Student: The target is large ribosomal subunit protein uL13.

Target sequence: MSRERVIVVDGTGHIMGRLASVIAKRLLEGEKVVVVNAENIVISGNPYSIISEWKRFLEVGEYRKGPFHPRRPDTIFRRVVRGMLPRRKFKGRRAFKRLKVYIGVPDSFKDVEFTVIEEAQASRLKGPRMSLGELAKHIGWRGGGG

Starting minibinder: DILDLLKAAKKGKSIKLVSAKQYPNGDYRFLLMTFPDDDDDDDDYYGPFPIYLDYPPEEGPEFHREIMEIFNND

Co-folded model of the target and the binder:
């Protein structure tokens, strides 16, 4: 009972965009969502194409004013979820604040039962994929074991 | 469900459908671009950002029809 409206999702093996869409809906419904193992979330597609496209995205607009792109698996995933929320509205901004994303599993969540989001699992697709941790390393993340 | 999110985002002009493709293996991919607002946030810079929505063959055709109705009609 004390943990109602909190779900802890294991990002491992989930397709990033589909997972983010489910999480965005849960956040708008008032749930607190914690994502662990963000480096093991996957992106569908040919790895060459994924890396190429993301490098282009990060170089767009010439780096000139100090804002930096997300380069870590956790912040990249947060950005995807943020893009699916109506952030010009108060409820969207509050929903985004209910999201926590972690690389690996923090000690405070090691004894928690993880949720799997079935419609977002990569096993439903036939094509190639790469992990978000692998992508992040190509765009500048120095992450630990990821 | 995601369709409701996309309708709202399109109405707010914060999202655009870039491509809709079916691969030879039957999987569908829909590439969306989200556009930043400049409100306060924990993040620094927010140029256009991609979202890939991927569907298996048995779900792709219906989603394709629905997403095209959202982004290409009217």
């Amino acid at each position: 009972m004390s943990r109602e409206r909190v779900i802890v999702v294991d990002g491992t093996g989930h397709i990033m965009g589909r997972l983010a869409s489910v999480i965005a809906k849960r956040l708008l419904e008032g749930e607190k969502v914690v994502v662990v193992n963000a480096e093991n979330i996957v992106i569908s597609g040919n790895p060459y194409s994924i890396i190429s496209e993301w490098k282009r995205f990060l170089e767009v607009g010439e780096y000139r004013k100090g804002p930096f792109h997300p380069r870590r698996p956790d912040t990249i995933f947060r950005r995807v979820v943020r893009g699916m929320l109506p952030r010009r509205k108060f409820k969207g901004r509050r929903a985004f604040k209910r999201l926590k994303v972690y690389i690996g599993v923090p000690d405070s969540f090691k004894d928690v039962e993880f949720t799997v989001i079935e419609e977002a699992q990569a096993s439903r697709l036939k094509g190639p994929r790469m992990s978000l941790g692998e992508l992040a390393k190509h765009i500048g993340w120095r992450g630990g074991g990821g | 469900d995601i369709l409701d999110l996309l309708k709202a985002a399109k109405k707010g002009k914060s999202i655009k459908l870039v491509s809709a493709k079916q691969y030879p293996n039957g999987d569908y991919r829909f590439l969306l671009m989200t556009f930043p607002d400049d409100d306060d946030d924990d993040d620094d810079y927010y140029g256009p950002f991609p979202i890939y929505l991927d569907y298996p063959p048995e779900e792709g055709p219906e989603f394709h029809r629905e997403i095209m109705e959202i982004f290409n009609n009217d």

Tutor: All structures and outcomes here are computed predictions, not measurements.

Student: The first trial swaps binder aspartate 40 to leucine, at a loop position with no stable target contact. What happens?

Tutor: The predicted effect is neutral, so the starting design remains the baseline. Leucine finds no lasting partner either.

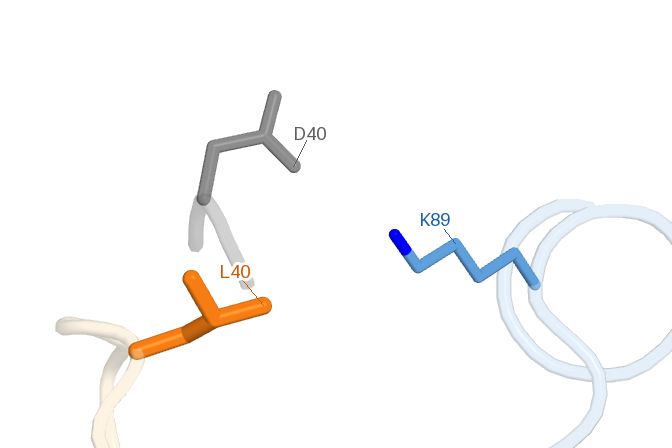
Aspartate 40 to leucine with target Lys89, showing the old side chain gray, the new orange and the target blue. Each close-up shows one of several predicted models, with close polar atoms joined by dashes; the text follows the consensus of the predictions, so the two can differ.

Student: What about tyrosine 46 to aspartate with proline 56 to lysine? Both sit in loops, Tyr46 grazing target Arg79 and Arg82, Pro56 resting on Arg124 and Leu125.

Tutor: Binding is less likely, by the model. Lys56 loses Leu125 and brings positive charge beside Arg124. Repulsion is plausible, though either swap could be responsible.

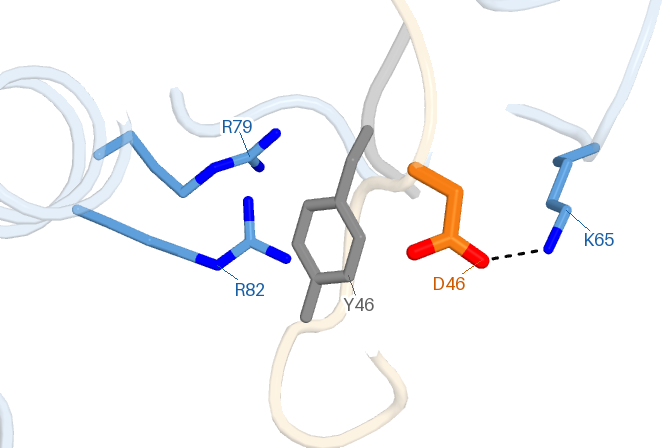
Tyrosine 46 to aspartate, with target Lys65, Arg79 and Arg82.

Student: And proline 50 to leucine, in the third strand against target Trp54 and Phe57?

Tutor: The predicted effect is negative. Leucine touches the same rings, so its contacts don't explain why.

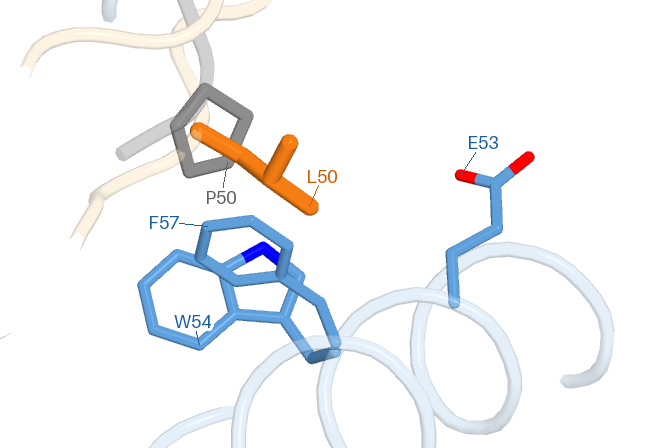
Proline 50 to leucine, with target Trp54 and Phe57.

Student: Next come threonine 34 to glutamate and phenylalanine 49 to tryptophan. Second-strand Thr34 hydrogen-bonds to target Arg79; third-strand Phe49 nestles among target Trp54, Pro70, Ile76, Arg79 and Val80.

Tutor: The model makes this design less likely to bind. Glu34 forms a salt bridge with Arg79, and Trp49 keeps the same neighbors. Either larger side chain may fit less comfortably.

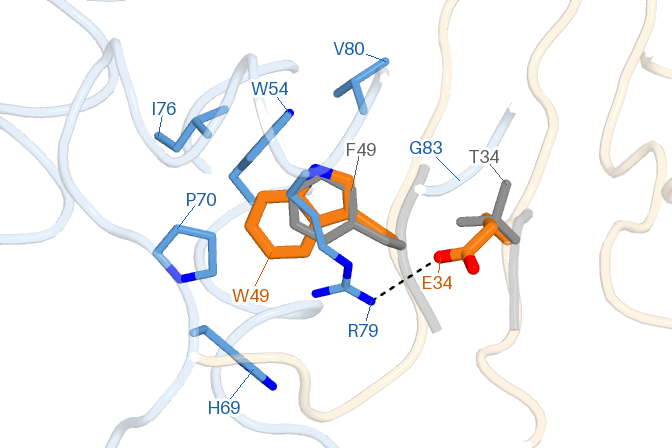
Phenylalanine 49 to tryptophan and threonine 34 to glutamate, with target Trp54, Arg79 and Gly83.

Student: How about aspartate 37 to glutamate with tyrosine 45 to arginine? In this loop, Asp37 salt-bridges target Arg87, while Tyr45 brushes Pro67 and Phe68.

Tutor: The prediction is essentially unchanged. Glu37 trades the salt bridge for packing and a hydrogen bond to target Arg88's backbone, perhaps an even exchange. Arg45 stays peripheral.

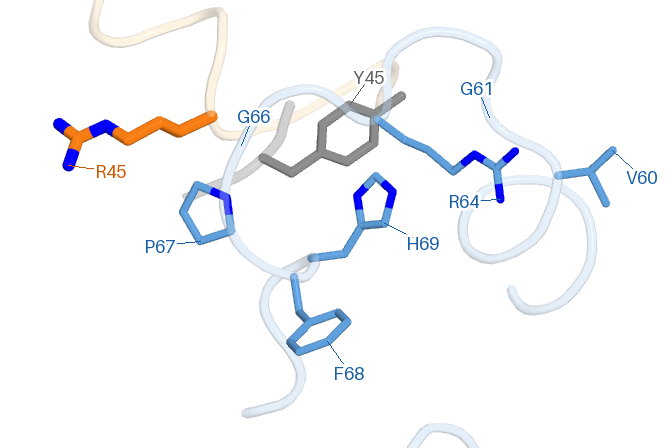
Tyrosine 45 to arginine, with target Gly66, Pro67 and Phe68.

Student: Third-strand Asp54 touches target Ile15 and Leu125, hydrogen-bonding to Ser44 and, through its backbone, Arg18. What does aspartate 54 to glutamine do?

Tutor: Its predicted effect is negative. Glutamine retains Ser44 and Leu125 but loses Ile15 and the Arg18 bond, which may loosen the strand's end.

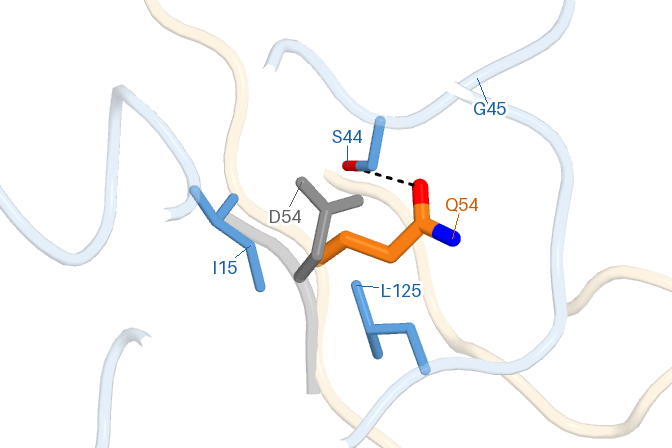
Aspartate 54 to glutamine, with target Ile15, Ser44 and Leu125.

Student: And aspartate 54 to tryptophan, starting from those same contacts?

Tutor: Modelled binding is about as likely as before. Tryptophan keeps the Arg18 bond and lies against target Ile15, Ser44, Arg124 and Leu125, so negative charge seems dispensable here.

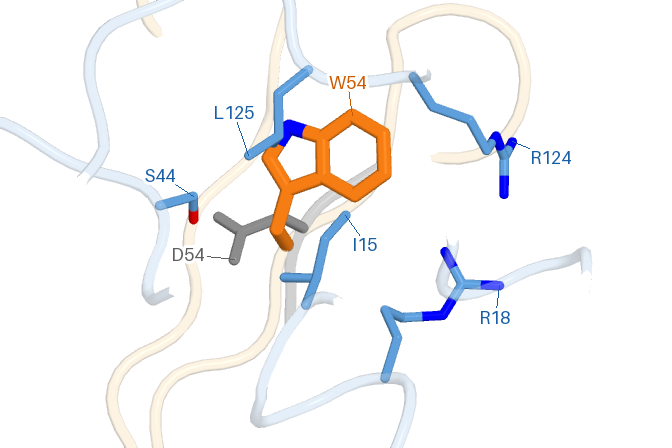
Aspartate 54 to tryptophan, with target Ile15, Arg18 and Arg124.

Student: What of glycine 12 to glutamate with aspartate 37 to alanine? Gly12, in the first helix, has no consistent partner; Asp37 pairs with target Arg87.

Tutor: The predicted effect is positive, and both swaps enter the baseline. Glu12 reaches target Pro86 and Arg88, its backbone hydrogen-bonding to the latter, while Ala37 rests against Arg87. An acid plausibly suits this basic loop, but neither swap is tested alone.

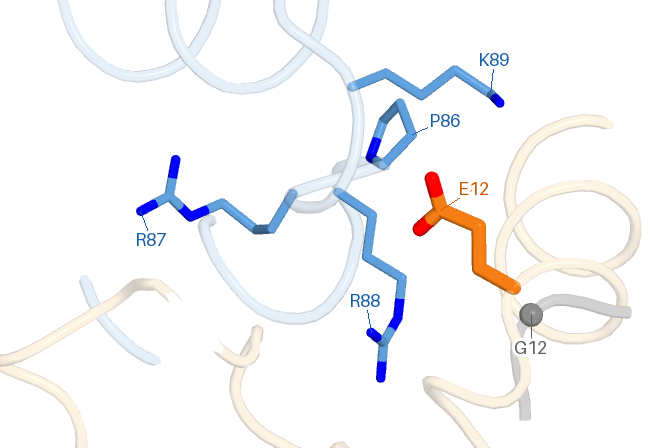
Glycine 12 to glutamate, with target Pro86, Arg87 and Arg88.

Student: Next are aspartate 43 to tyrosine and tyrosine 55 to asparagine. Loop residue Asp43 has no regular contact; third-strand Tyr55 leans on target Arg18.

Tutor: This pair is less likely to bind, by the model. Tyr43 only skims target Phe68. Asn55 hydrogen-bonds to Arg18, but binder Asp54 stops doing so. Losing an aromatic ring against arginine may contribute.

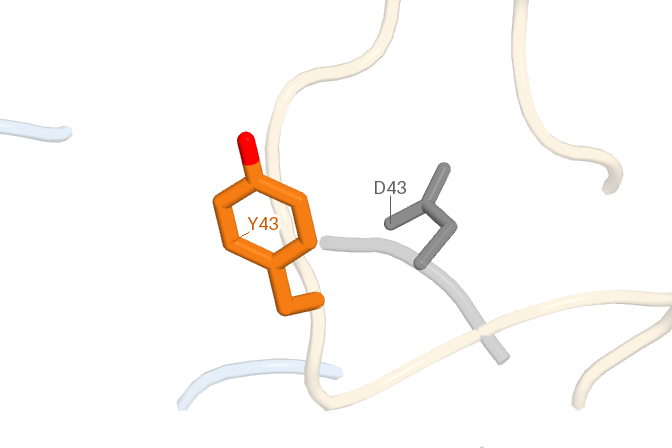
Aspartate 43 to tyrosine, with no target residue close enough to draw.

Student: Loop residue Tyr45 now rests on target Phe68. What about tyrosine 45 to phenylalanine?

Tutor: The prediction holds level. Phe45 has no persistent contact, suggesting that this packing matters little.

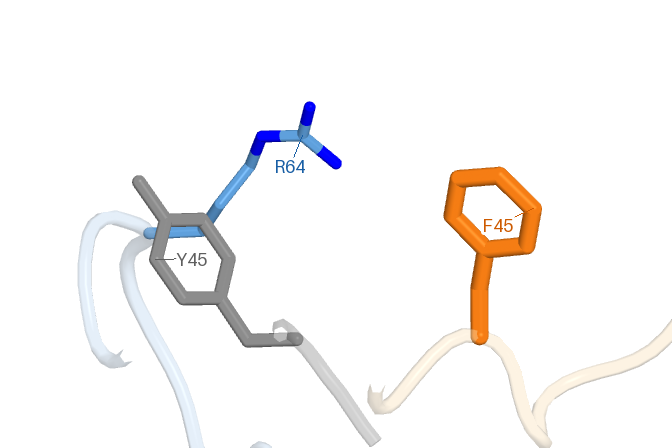
Tyrosine 45 to phenylalanine, with target Arg64.

Student: And aspartate 43 to glutamate, at that unengaged loop position?

Tutor: Neutral, by the model. The longer acid still finds no steady partner.

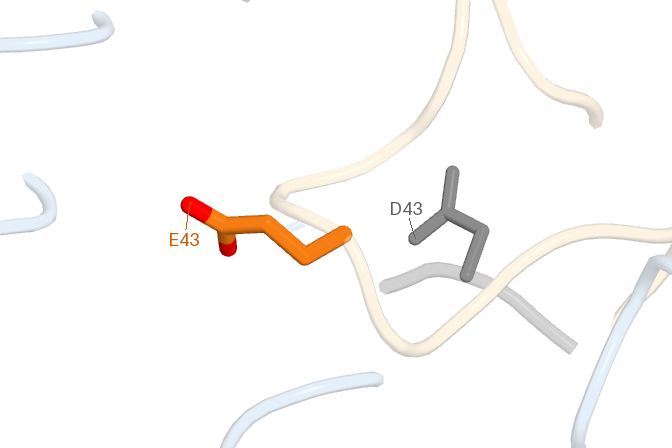
Aspartate 43 to glutamate, with no target residue within drawing range.

Student: In this baseline, Asp40 salt-bridges target Arg82. How does aspartate 40 to glutamate fare?

Tutor: There is no clear predicted change. Glu40 bridges both target Arg82 and Arg87, but exposed charge pairs may add little because water competes for them.

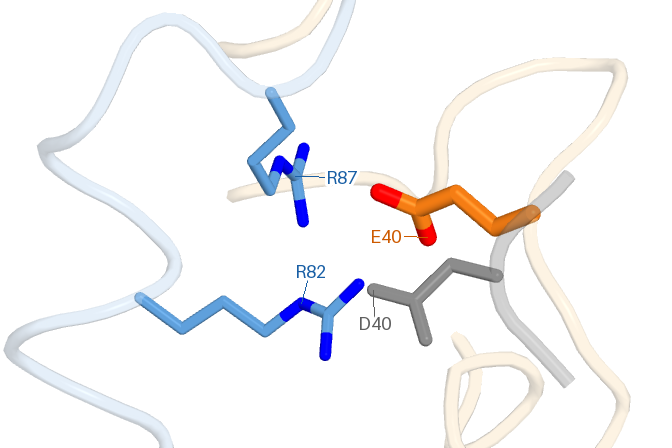
Aspartate 40 to glutamate, with target Arg82 and Arg87.

Student: What about proline 48 to arginine, where the loop just grazes target Phe57?

Tutor: The predicted effect is neutral. Arginine also only grazes that ring, apparently adding nothing useful.

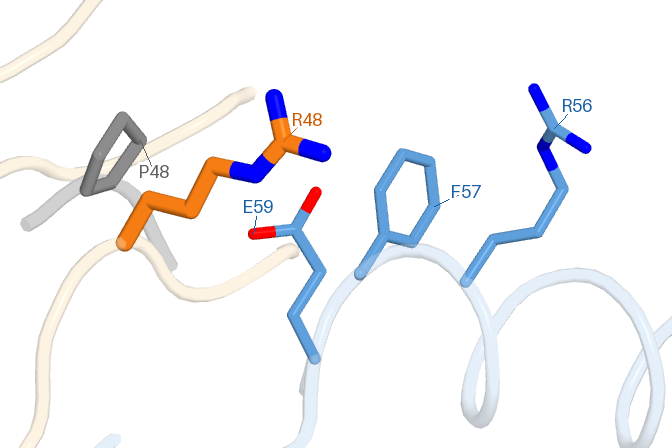
Proline 48 to arginine, with target Arg56, Phe57 and Glu59.

Student: Second-strand Asp27 touches target Leu125 and hydrogen-bonds to the backbones of Lys126 and Gly127. What does aspartate 27 to asparagine do?

Tutor: The design is more likely to bind, by the model, and Asn27 joins the baseline. It keeps Leu125 and the Lys126 bond, while binder Leu5 gains target Ala24 and Leu28. An amide both donates and accepts hydrogen bonds, which may suit exposed backbone, though the distant packing could also contribute.

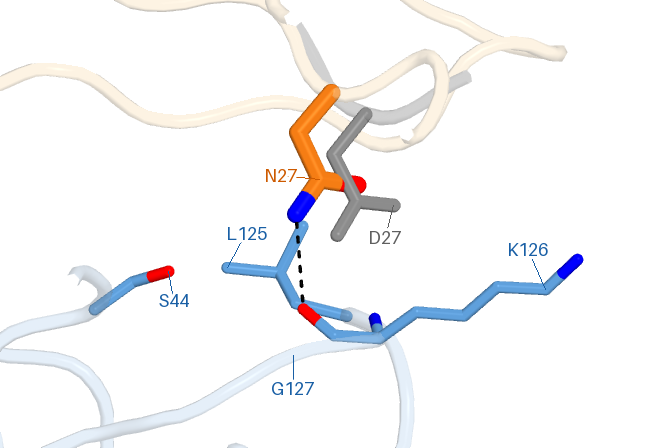
Aspartate 27 to asparagine, with target Leu125, Lys126 and Gly127.

Student: Tyr45 now only brushes target Phe68. How does tyrosine 45 to phenylalanine fare on this baseline?

Tutor: Predicted binding stays about the same. Phe45 meets target Pro70, while binder Asp44 loses a salt bridge to target Arg82, possibly offsetting that.

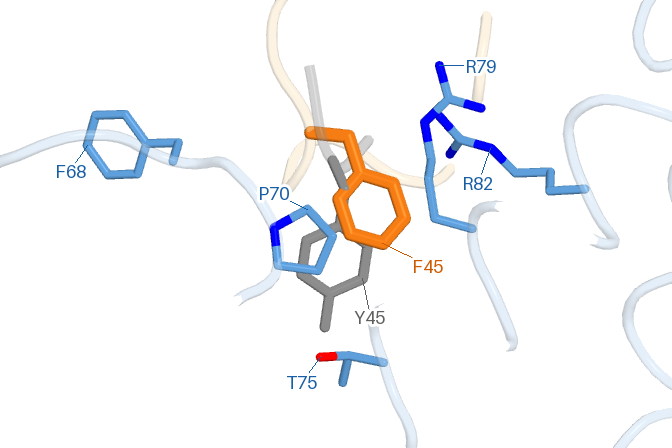
Tyrosine 45 to phenylalanine, with target Phe68, Pro70 and Arg82.

Student: Suppose tyrosine 45 to phenylalanine comes with glycine 47 to methionine? In the same loop, Gly47's backbone hydrogen-bonds to target Arg79.

Tutor: The modelled effect is neutral, so neither is kept. Met47 preserves that bond and adds target Leu58, Phe68 and His69; Phe45 meets Arg79 and Arg82. Extra contacts alone evidently don't ensure improvement.

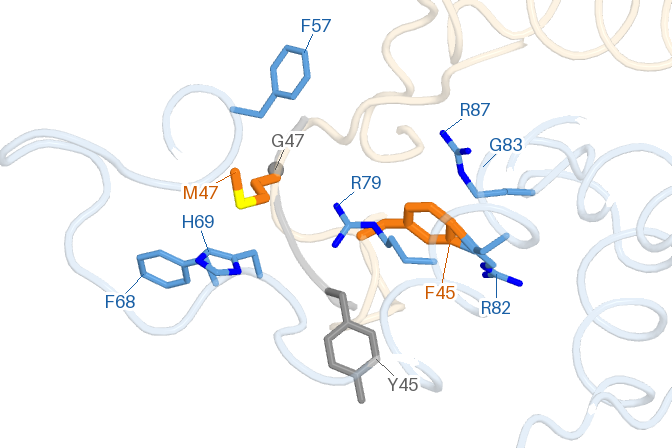
Glycine 47 to methionine and tyrosine 45 to phenylalanine, with target Phe68, His69 and Arg79.

Student: And phenylalanine 49 to leucine? Its largely hydrophobic pocket now also includes target Leu58.

Tutor: The predicted effect is negative. Leucine keeps target Trp54, Pro70 and Arg79 but loses Leu58, Ile76 and Val80, probably underfilling the pocket. Binder Thr34 also loses its hydrogen bonds to Arg79.

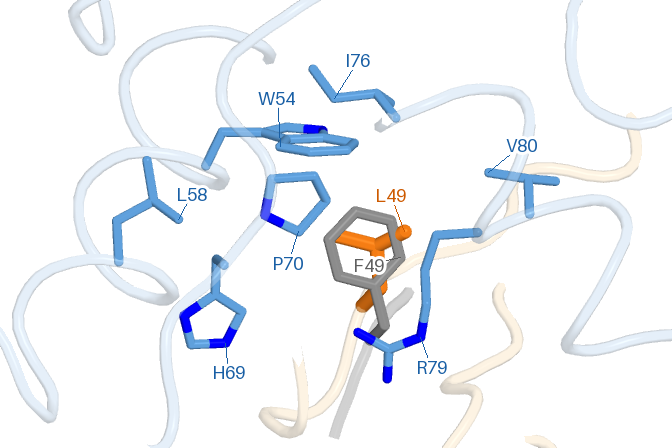
Phenylalanine 49 to leucine, with target Trp54, Leu58, Ile76 and Val80.

Student: What about asparagine 27 to tyrosine with proline 36 to glutamine? Asn27 holds target Leu125 and Lys126; loop residue Pro36 hardly reaches target Arg87.

Tutor: Binding becomes far less likely, by the model. Tyr27 bonds to the backbone of target Arg124 instead of Lys126, while Gln36 remains marginal. The ring may disturb the fit, or losing proline may slacken the binder's loop.

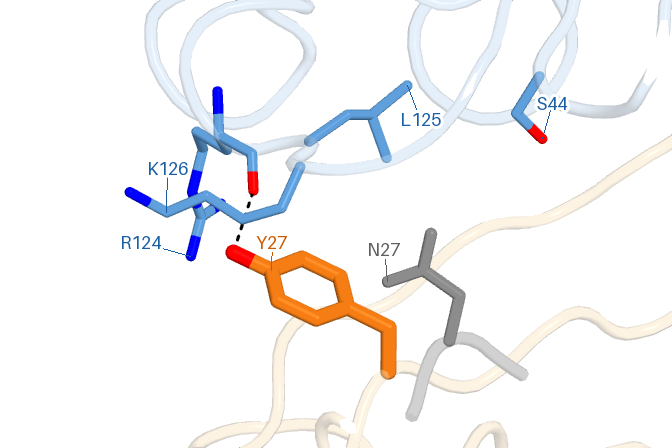
Asparagine 27 to tyrosine, with target Arg124, Leu125 and Lys126.

Student: And tyrosine 45 to phenylalanine with aspartate 54 to glycine? Tyr45 skims target Phe68, and Asp54's backbone bonds to target Arg18.

Tutor: The predicted effect is strongly negative. Gly54 keeps that bond and Phe45 meets target Lys65 and Phe68, but binder Leu5 loses its packing. Since the swap at 45 is neutral alone, glycine is the likelier cause, perhaps by making the strand too flexible.

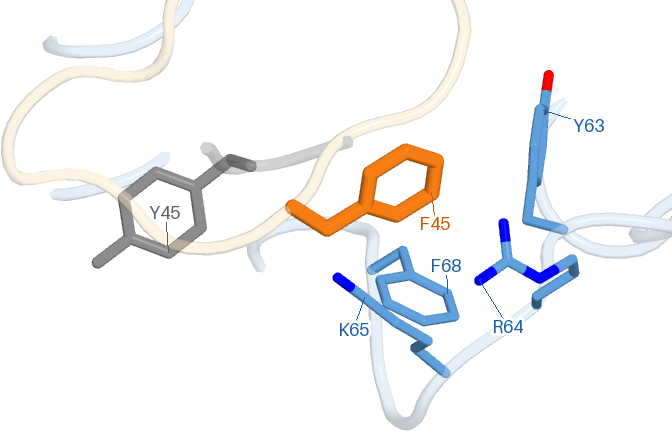
Tyrosine 45 to phenylalanine, with target Lys65 and Phe68.

Student: Which design is best overall?

Tutor: The baseline carrying glycine 12 to glutamate, aspartate 37 to alanine and aspartate 27 to asparagine. By the model, it is far more likely to bind than the start.

Final sequence: DILDLLKAAKKEKSIKLVSAKQYPNGNYRFLLMTFPADDDDDDDYYGPFPIYLDYPPEEGPEFHREIMEIFNND

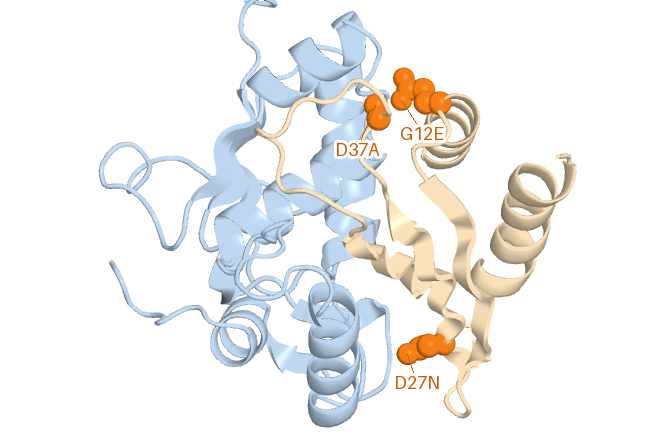
The final complex, with the target pale blue, the binder pale orange and the changed side chains as orange spheres.

Student: So what does this target want from a binder?

Tutor: The predictions favor a third strand covering the target's hydrophobic patch around Trp54, Phe57 and Val80, using binder Phe49, Pro50, Ile51 and Tyr52. Phenylalanine beats leucine at 49, as proline does at 50. Further along, they favor keeping binder Tyr55 against target Arg18, and aspartate or tryptophan at 54 over glutamine or, probably, glycine.

Around that core, they favor a small neutral amide at binder position 27 for the target's Lys126 backbone, and Glu12 together with Ala37 beside the target's Arg87 and Arg88. Binder Thr34 and Gly47 supply hydrogen bonds to target Arg79.

Paired swaps suggest, less firmly, avoiding extra bulk at binder positions 27, 34 and 49, and positive charge at 56. Loop positions 40, 43, 45 and 48 tolerate some change but show no predicted gain, even when contacts are added.